A minibinder for the toxin RelE

The target is RelE, the toxin of a bacterial addiction module from the Bacteroidota/Chlorobiota group. The binder is a helical protein of 91 residues.

Target sequence, which may be one domain of the toxin: MWEIQFNRDALKFFNKLDNKLSSQIKDKLNNIKQWIVKNESVNIDIKKLRGEWEGFYRLRQGNIRIILNFDKEKHIITVHEIALRGDIY

Starting binder sequence: MLPELSFDEKFFILLEAHRQERKLKRFLIRIIKNSGGKEREEAIKALKALNRFIAYQFDGDDDDEENNMSPEELNEIYHIIGKALEKLKAQ

Predicted starting complex, target first:
């Protein structure tokens, strides 16, 4: 079973989000677990990082971009960074 | 020509470009508006590199072919962005 871990800075950012947005992100991260396990194509707005970043992905939720990594040996998803994509009123 | 950056150096630049995108863009635009000569030219080059990298890695549409880069081009982009990030940190 895959476990989700947050980098310190990512957790700090995540904890500052309003409850609706943080809940949507949690749901999307849980869907990624099922996507990995079941090998099913789902529309979760996820993209592999290009180049030498095997196992790294960019996930989007609204104006939030999330950089995460899958450690297939340990079955761990690490959230490395969460940042705003842009300022929108 | 440019030496290849280490994995750790590229990873730092990757995460900082993502985190600092807006601040770095504003910093570079300020230089472009307020400077001339080589300083302005370097800032224009850095802004183009940043925009291309963000599209390539993070915000590209389903047609990724338009943002493809050779390994040499990508290494140069990392160098340019890294230098711009150092300038931002210094001021």
């Amino acid at each position: 079973m895959w476990e989700i871990q947050f980098n310190r800075d990512a957790l700090k950012f995540f904890n500052k989000l309003d409850n609706k947005l943080s809940s949507q992100i949690k749901d999307k991260l849980n869907n990624i677990k099922q996507w990995i396990v079941k090998n099913e194509s789902v529309n979760i707005d996820i993209k592999k990082l290009r180049g030498e970043w095997e196992g790294f992905y960019r996930l989007r939720q609204g104006n939030i971009r999330i950089i995460l990594n899958f450690d297939k040996e340990k079955h761990i998803i690490t959230v490395h960074e969460i940042a705003l994509r842009g300022d929108i009123y | 020509m440019l030496p290849e950056l280490s994995f750790d150096e590229k990873f730092f630049i990757l995460l900082e470009a993502h985190r600092q995108e807006r601040k770095l863009k504003r910093f570079l635009i300020r230089i472009i508006k307020n400077s001339g000569g080589k300083e302005r030219e370097e800032a224009i080059k850095a802004l183009k590199a940043l925009n291309r990298f963000i599209a390539y890695q993070f915000d590209g549409d389903d047609d990724d072919e338009e943002n493809n880069m050779s390994p040499e081009e990508l290494n140069e982009i990392y160098h340019i962005i890294g230098k711009a990030l150092e300038k931002l940190k210094a001021q």

The site spans several strands of RelE and their adjoining loops. It offers nonpolar surface at Leu49, Trp53, Phe56 and Ile67, positive charge at Arg50, Arg58, Arg60, Arg65 and Arg85, and negative charge at Glu52, Glu81 and Asp87. The binder meets it mainly with its first two helices.

All structures here are computed, and outcomes rest on predicted interface scores, with no affinity measured. Each round mutates the parent, meaning the best design up to that point.

Round 1 changes the binder's His18 to Glu. This first-helix histidine lies against the target's Arg65, Ile67, Glu81 and Ala83, with a hydrogen bond to Glu81. The variant ranks far worse than the parent and is discarded. It cannot be placed on the target reliably, probably because a carboxylate repels Glu81 and also gives up the ring's packing surface.

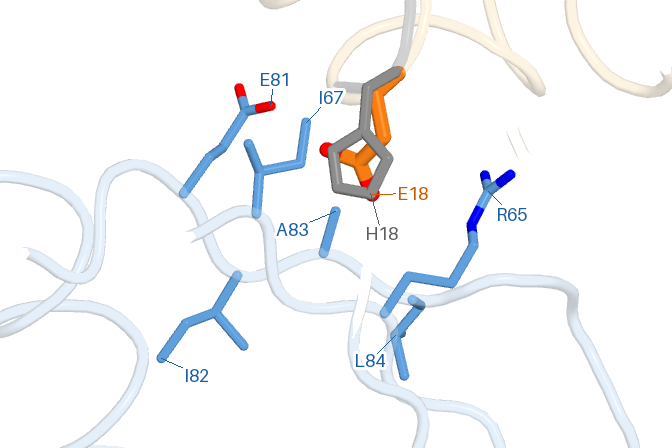
His18 to Glu, overlaid on the parent's pose near target Arg65, Ile67 and Glu81, with the old side chain gray, the new one orange and target residues blue. Each close-up shows one of several predicted models, with close polar atoms joined by dashes; the description keeps to bonds found in a majority of the models.

Round 2 combines Leu14 to Ile with Arg19 to Ile in the binder's first helix, where the leucine rests on the target's Trp53 and the arginine on its Glu81. The pair scores far below the parent, which stays. No dependable complex emerges. Lost charge near Glu81 or the poor fit of beta-branched residues in a helix could be responsible, and the two mutations cannot be separated here.

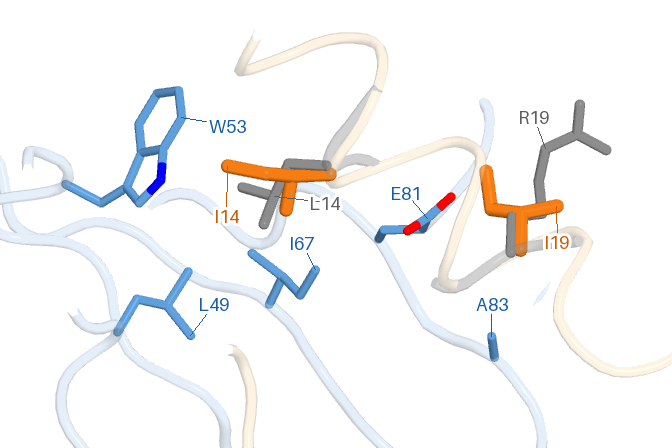
Leu14 to Ile and Arg19 to Ile, overlaid on the parent's pose near target Trp53 and Glu81.

In round 3 the binder takes Arg26 to Lys and Tyr56 to Lys. The arginine, in the first helix, has no lasting target contact, while the tyrosine, in the second, leans on the target's Arg50. The combination is predicted to impair binding greatly and is dropped. Neither lysine holds a contact, the binder shifts, and its Glu21 loses a salt bridge to target Arg65. A positive charge beside Arg50 is a plausible cause, though not one tested alone.

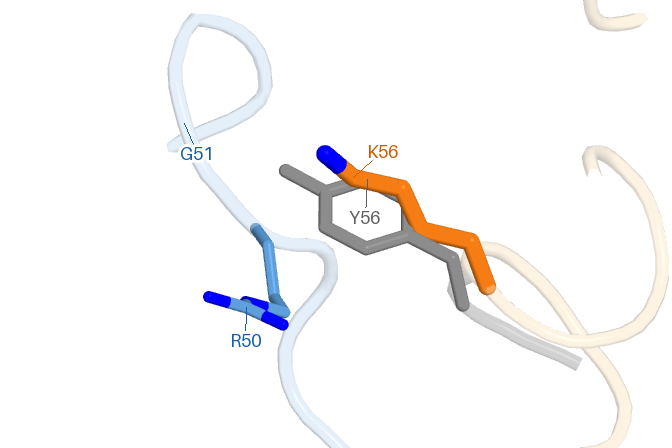
Tyr56 to Lys beside target Arg50 and Gly51.

Round 4 brings Phe7 to Lys in the binder's first helix and Tyr78 to Phe in its third. Both original residues meet the target's Trp53, Phe7 by packing and Tyr78 by a hydrogen bond. The variant ranks better and becomes the parent. Lys7 lies along target Glu52 and hydrogen-bonds to its backbone, and Phe78 rests against Trp53. The binder's Leu14, His18 and Arg22 also gain contact with target Leu49, Ile82 and Leu84, respectively. This suggests a better seated first helix, although neither mutation can be credited separately.

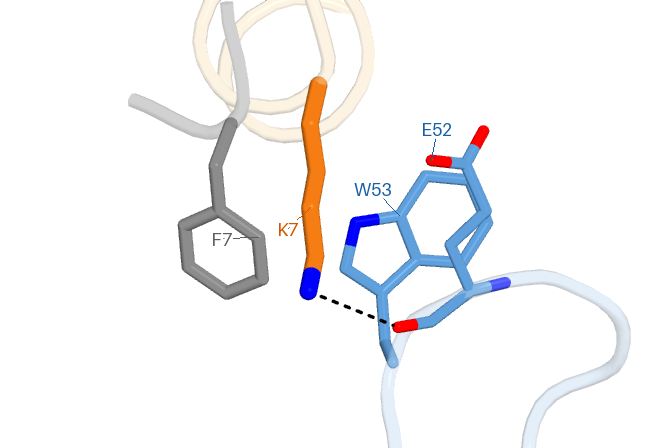
Phe7 to Lys beside target Glu52 and Trp53.

Round 5 pairs Arg19 to Lys with Glu21 to Gln in the first helix. The binder's Arg19 touches target Glu81, while its Glu21 bridges to target Arg65, hydrogen-bonds to the Gly86 backbone and sits near the like-charged Asp87. The variant scores about level with the parent and is not adopted. Lys19 forms a salt bridge with target Asp9, and Gln21 keeps the Gly86 bond without the Arg65 bridge. Gains and losses may roughly cancel.

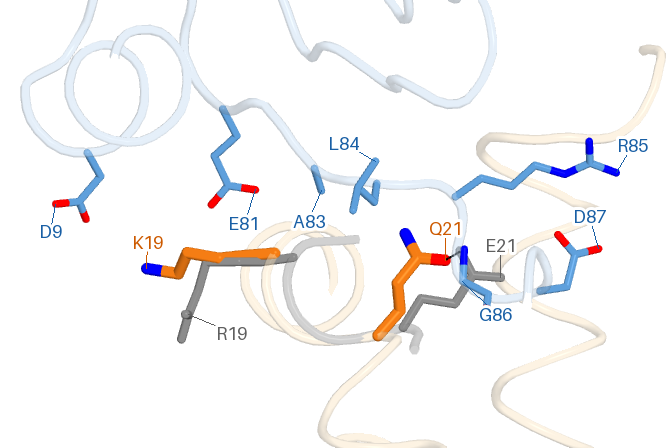
Glu21 to Gln and Arg19 to Lys, with target Asp9, Glu81, Gly86 and Asp87.

Round 6 changes the binder's Leu15 to Phe and Asp59 to Gln. From the first helix, the leucine contacts target Ile67 and Glu81; from the second, the aspartate forms salt bridges with target Arg60, Arg65 and Arg85. The result is far inferior by the score, so the parent stands. The variant's placement is uncertain. The larger ring may crowd the interface, the neutral amide may leave the arginines uncompensated, or both.

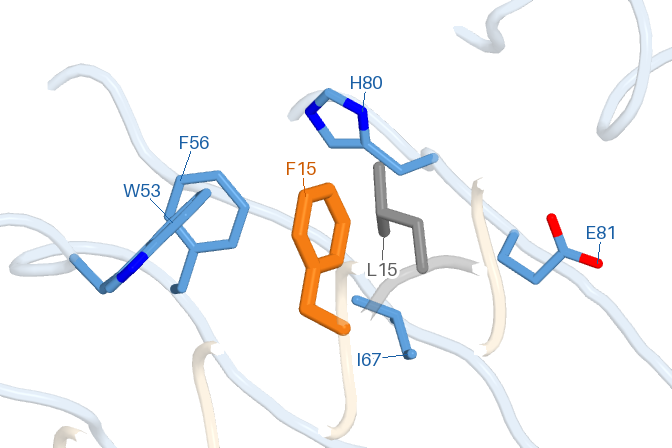
Leu15 to Phe among target Trp53, Phe56, Ile67, His80 and Glu81.

Round 7 makes Arg19 to Lys alone, at the binder position next to target Glu81. The ranking hardly moves, and the parent keeps its arginine. Lysine preserves the Glu81 contact and adds a salt bridge to target Asp9, so either positive side chain seems to suit this acidic spot.

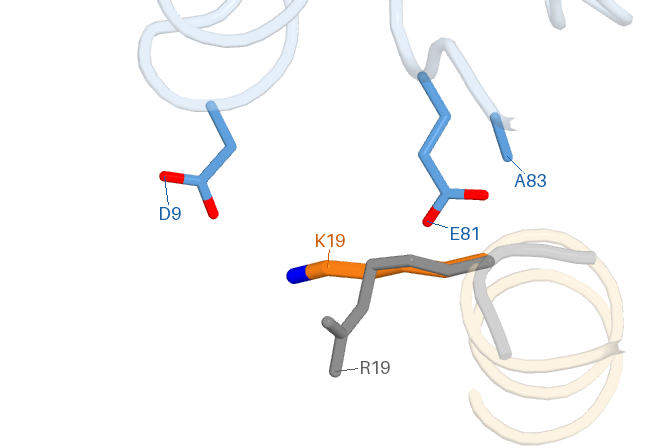
Arg19 to Lys with target Asp9, Glu81 and Ala83.

In round 8, Asn68 to Gln lengthens a binder loop residue that hydrogen-bonds to the target's Arg50. The mutation is predicted to improve binding and is carried forward. Glutamine retains the bond, and Arg50 gains a salt bridge from the binder's Asp62 and a hydrogen bond from the backbone of its Asn67. The extra methylene probably lets the loop settle more fully around the arginine, so that the benefit comes through neighboring residues.

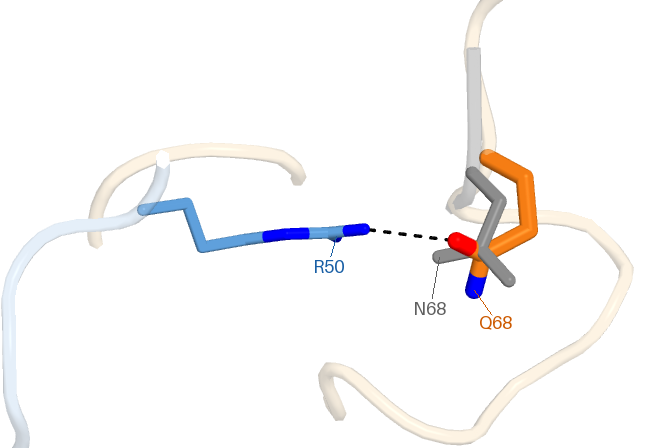
Asn68 to Gln beside target Arg50.

Round 9 introduces Glu21 to Val and Ile54 to Gln into the binder. The glutamate engages target Arg65 and Gly86, whereas the isoleucine, in the second helix, only grazes Arg65. This variant ranks far worse and is set aside. With no trustworthy pose the cause remains open, but valine can make neither the salt bridge nor the side-chain hydrogen bond, and a polar residue at 54 might disturb the binder's own packing.

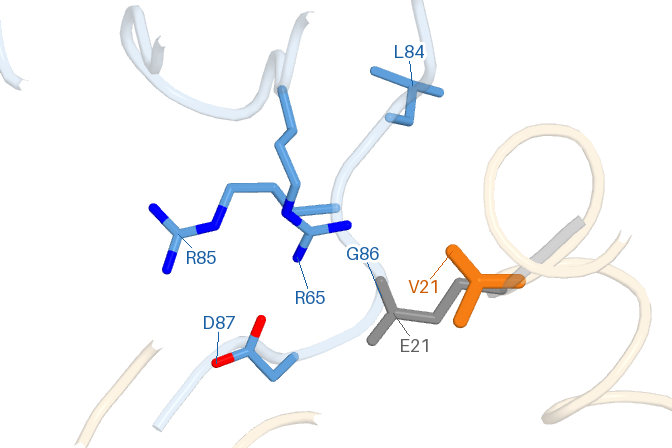
Glu21 to Val, overlaid on the parent's pose near target Arg65, Gly86 and Asp87.

Round 10 changes Arg22 to Asn in the binder's first helix. The arginine lies against target Leu84 and hydrogen-bonds to the backbone of Arg85. Predicted binding is essentially unchanged, and the parent remains. The shorter asparagine merely brushes that target loop, which implies that the arginine's contacts contribute little on balance.

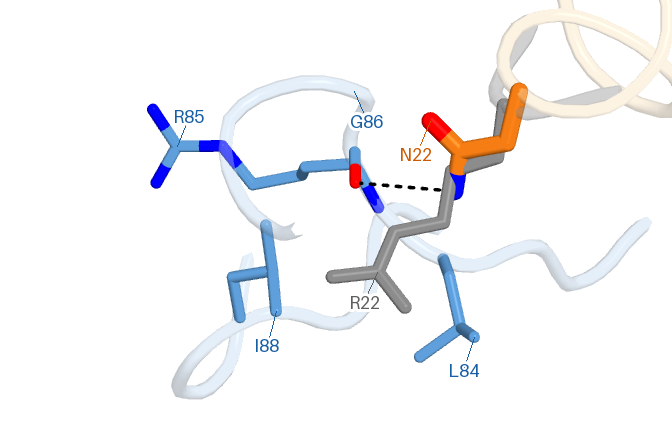
Arg22 to Asn beside target Leu84, Arg85, Gly86 and Ile88.

Round 11 applies Arg19 to Lys to the parent that now carries Gln68, where the arginine still touches target Glu81. The two designs rank about equally, and the mutation is not kept. Lysine again reaches target Asp9 while staying against Glu81, a reminder that an added salt bridge need not raise the score.

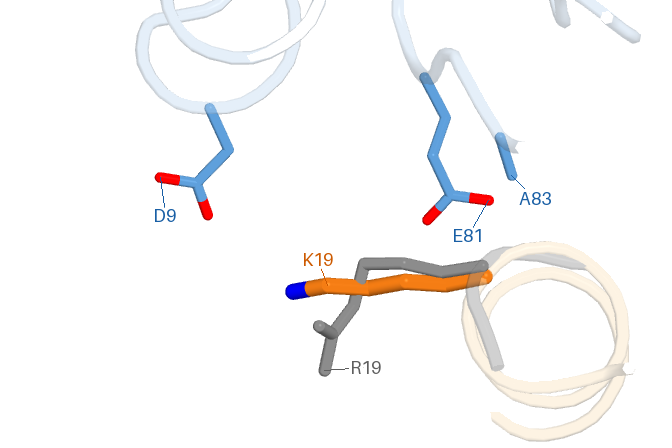
Arg19 to Lys near target Asp9, Glu81 and Ala83.

In round 12, Phe11 to Tyr adds a hydroxyl to a ring in the binder's first helix that nestles against target Trp53 and Phe56. The variant scores below the parent and is rejected. Tyrosine keeps the aromatic contacts and even hydrogen-bonds to target His80, so the contacts alone do not explain the decline. Stripping water from the hydroxyl may cost more than the bond returns.

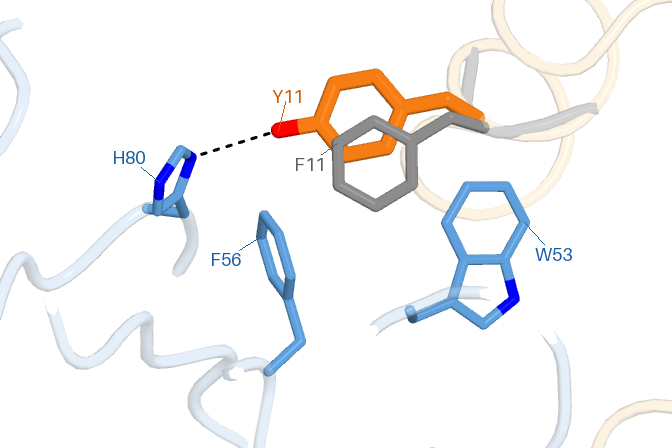
Phe11 to Tyr with target Trp53, Phe56 and His80.

Round 13 changes the binder's Arg19 to Met, next to target Glu81. By the score the variant is far inferior, and arginine stays. No reliable binding arrangement is found. Methionine is long and flexible like the tolerated lysine, so the missing positive charge is the likely difference.

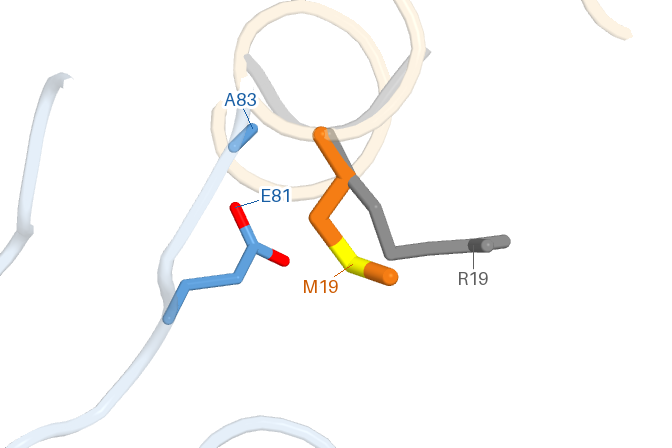
Arg19 to Met, overlaid on the parent's pose near target Glu81 and Ala83.

Round 14 makes Glu21 to Gln alone, neutralizing the binder residue that meets target Arg65 and Gly86. It ranks far worse than the parent and is not retained. The Gly86 hydrogen bond survives, but the Arg65 bridge goes; the binder's Phe58 also parts from Arg65, and its Asp59 loses the bridge to target Arg60. The glutamate may help organize these arginines. Yet the same losses leave the ranking level in round 5, with Lys19 and an earlier parent, so the cost seems to depend on context in a way the contacts do not settle.

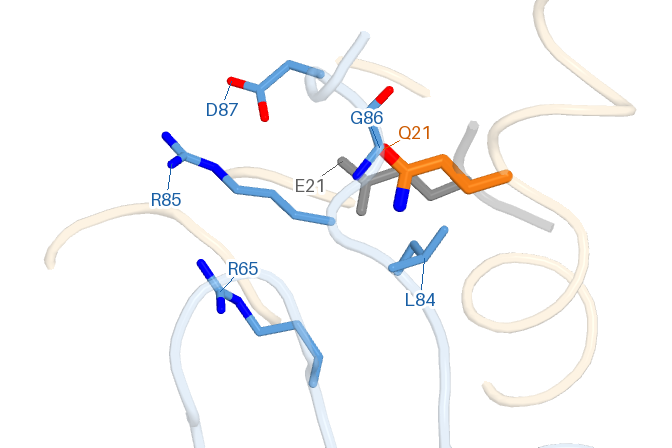
Glu21 to Gln with target Arg65, Gly86 and Asp87.

Round 15 places a branched hydrocarbon at the binder's contact with target Glu81, through Arg19 to Leu. The mutation is predicted to impair binding severely and is discarded. The modelled complex is unreliable. Leucine is a good helix former, so the result points to charge more than helix stability, in agreement with the methionine and lysine variants.

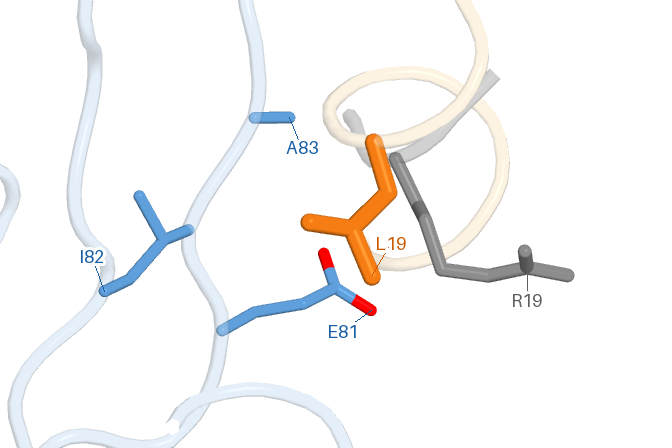
Arg19 to Leu, overlaid on the parent's pose near target Glu81, Ile82 and Ala83.

Round 16 changes the binder's Lys7 to Arg. The lysine touches target Glu52 and Trp53 and hydrogen-bonds to the Glu52 backbone. The variant scores much like the parent, which is retained. Arginine keeps the backbone bond and the Trp53 contact, suggesting that either long, basic donor serves here.

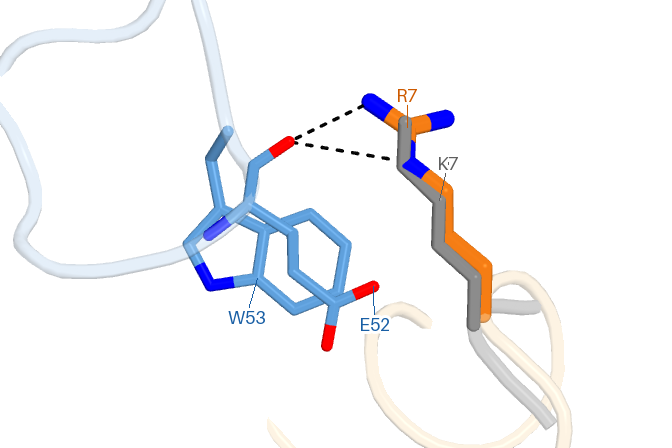
Lys7 to Arg beside target Glu52 and Trp53.

Round 17 joins Glu21 to Gln with Arg22 to Asn. In the parent, the glutamate engages target Arg65 and Gly86, and the arginine meets target Leu84 and Arg85. The pair ranks worse and is dropped. Gln21 only rests against Gly86, and the binder's His18 and Phe58 lose interactions with Arg65. Its Asn22 and Lys25 gain hydrogen bonds to the backbone of target Asp87, which may explain why the penalty is milder than for Gln21 alone.

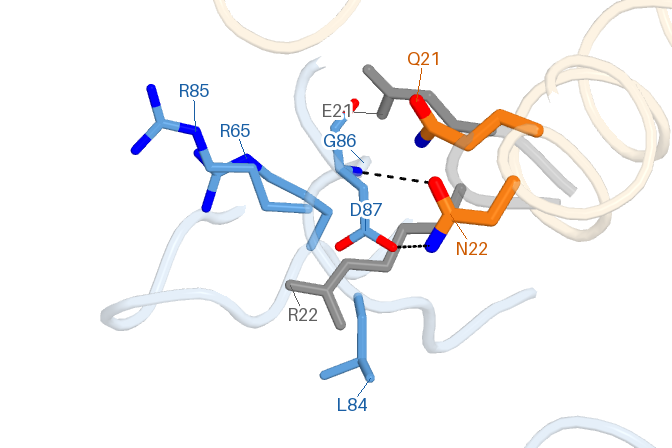
Glu21 to Gln and Arg22 to Asn, with target Arg65 and Leu84 through Asp87.

Round 18 changes the binder's Asp59 to Val. The aspartate bridges to target Arg60, Arg65 and Arg85, though it also lies near the negative Asp87. The variant scores far below the parent and is not kept. It has no well-defined position on the target. Pairing with the arginines probably matters much more than any repulsion from Asp87, in keeping with the glutamine variant of round 6.

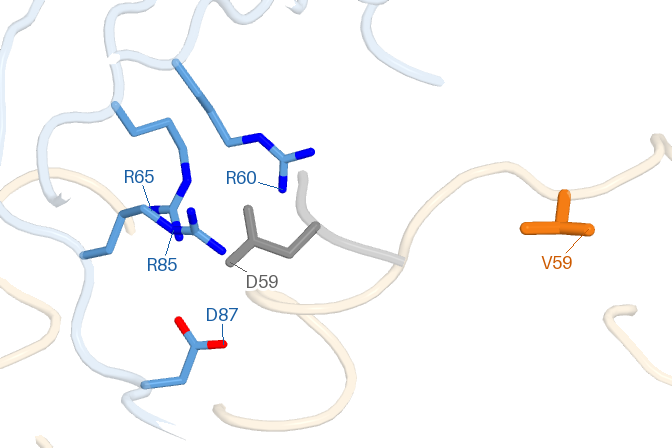
Asp59 to Val, overlaid on the parent's pose near target Arg60, Arg65, Arg85 and Asp87.

The best design overall is the one from round 8, carrying Phe7 to Lys, Asn68 to Gln and Tyr78 to Phe. It ranks far better than the starting binder, and its interface is predicted with confidence.

Final binder sequence: MLPELSKDEKFFILLEAHRQERKLKRFLIRIIKNSGGKEREEAIKALKALNRFIAYQFDGDDDDEENQMSPEELNEIFHIIGKALEKLKAQ

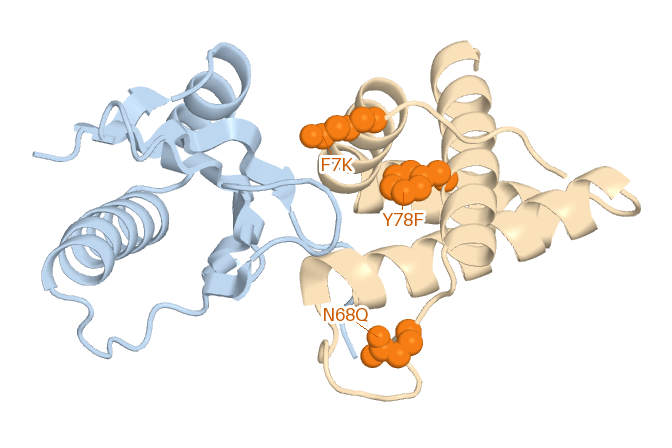
The whole final complex, with the target pale blue, the binder pale orange and the side chains that differ from the start as orange spheres.

Against RelE, the predictions favor a binder that covers the nonpolar surface and answers the surrounding charges one place at a time. Binder position 11 does better with phenylalanine than tyrosine against target Trp53 and Phe56, and position 18 does far better with histidine than glutamate beside target Ile67 and Glu81. The binder's Leu14, Leu15, Tyr56 and Phe58 supply further packing, though none is tested alone. Position 19 calls for arginine or lysine near target Glu81, position 59 for aspartate facing target Arg60, Arg65 and Arg85, and position 21, at least in the final design, for glutamate beside Arg65.

The predictions also favor glutamine at binder position 68, in a loop that gathers around target Arg50, and a long basic residue at 7 together with phenylalanine at 78, near target Glu52 and Trp53. Binder position 22 tolerates a shorter polar side chain. The changes to avoid are an acid at 18, a nonpolar residue at 19, a hydroxyl on the ring at 11, and loss of the carboxylates that face the target's arginines.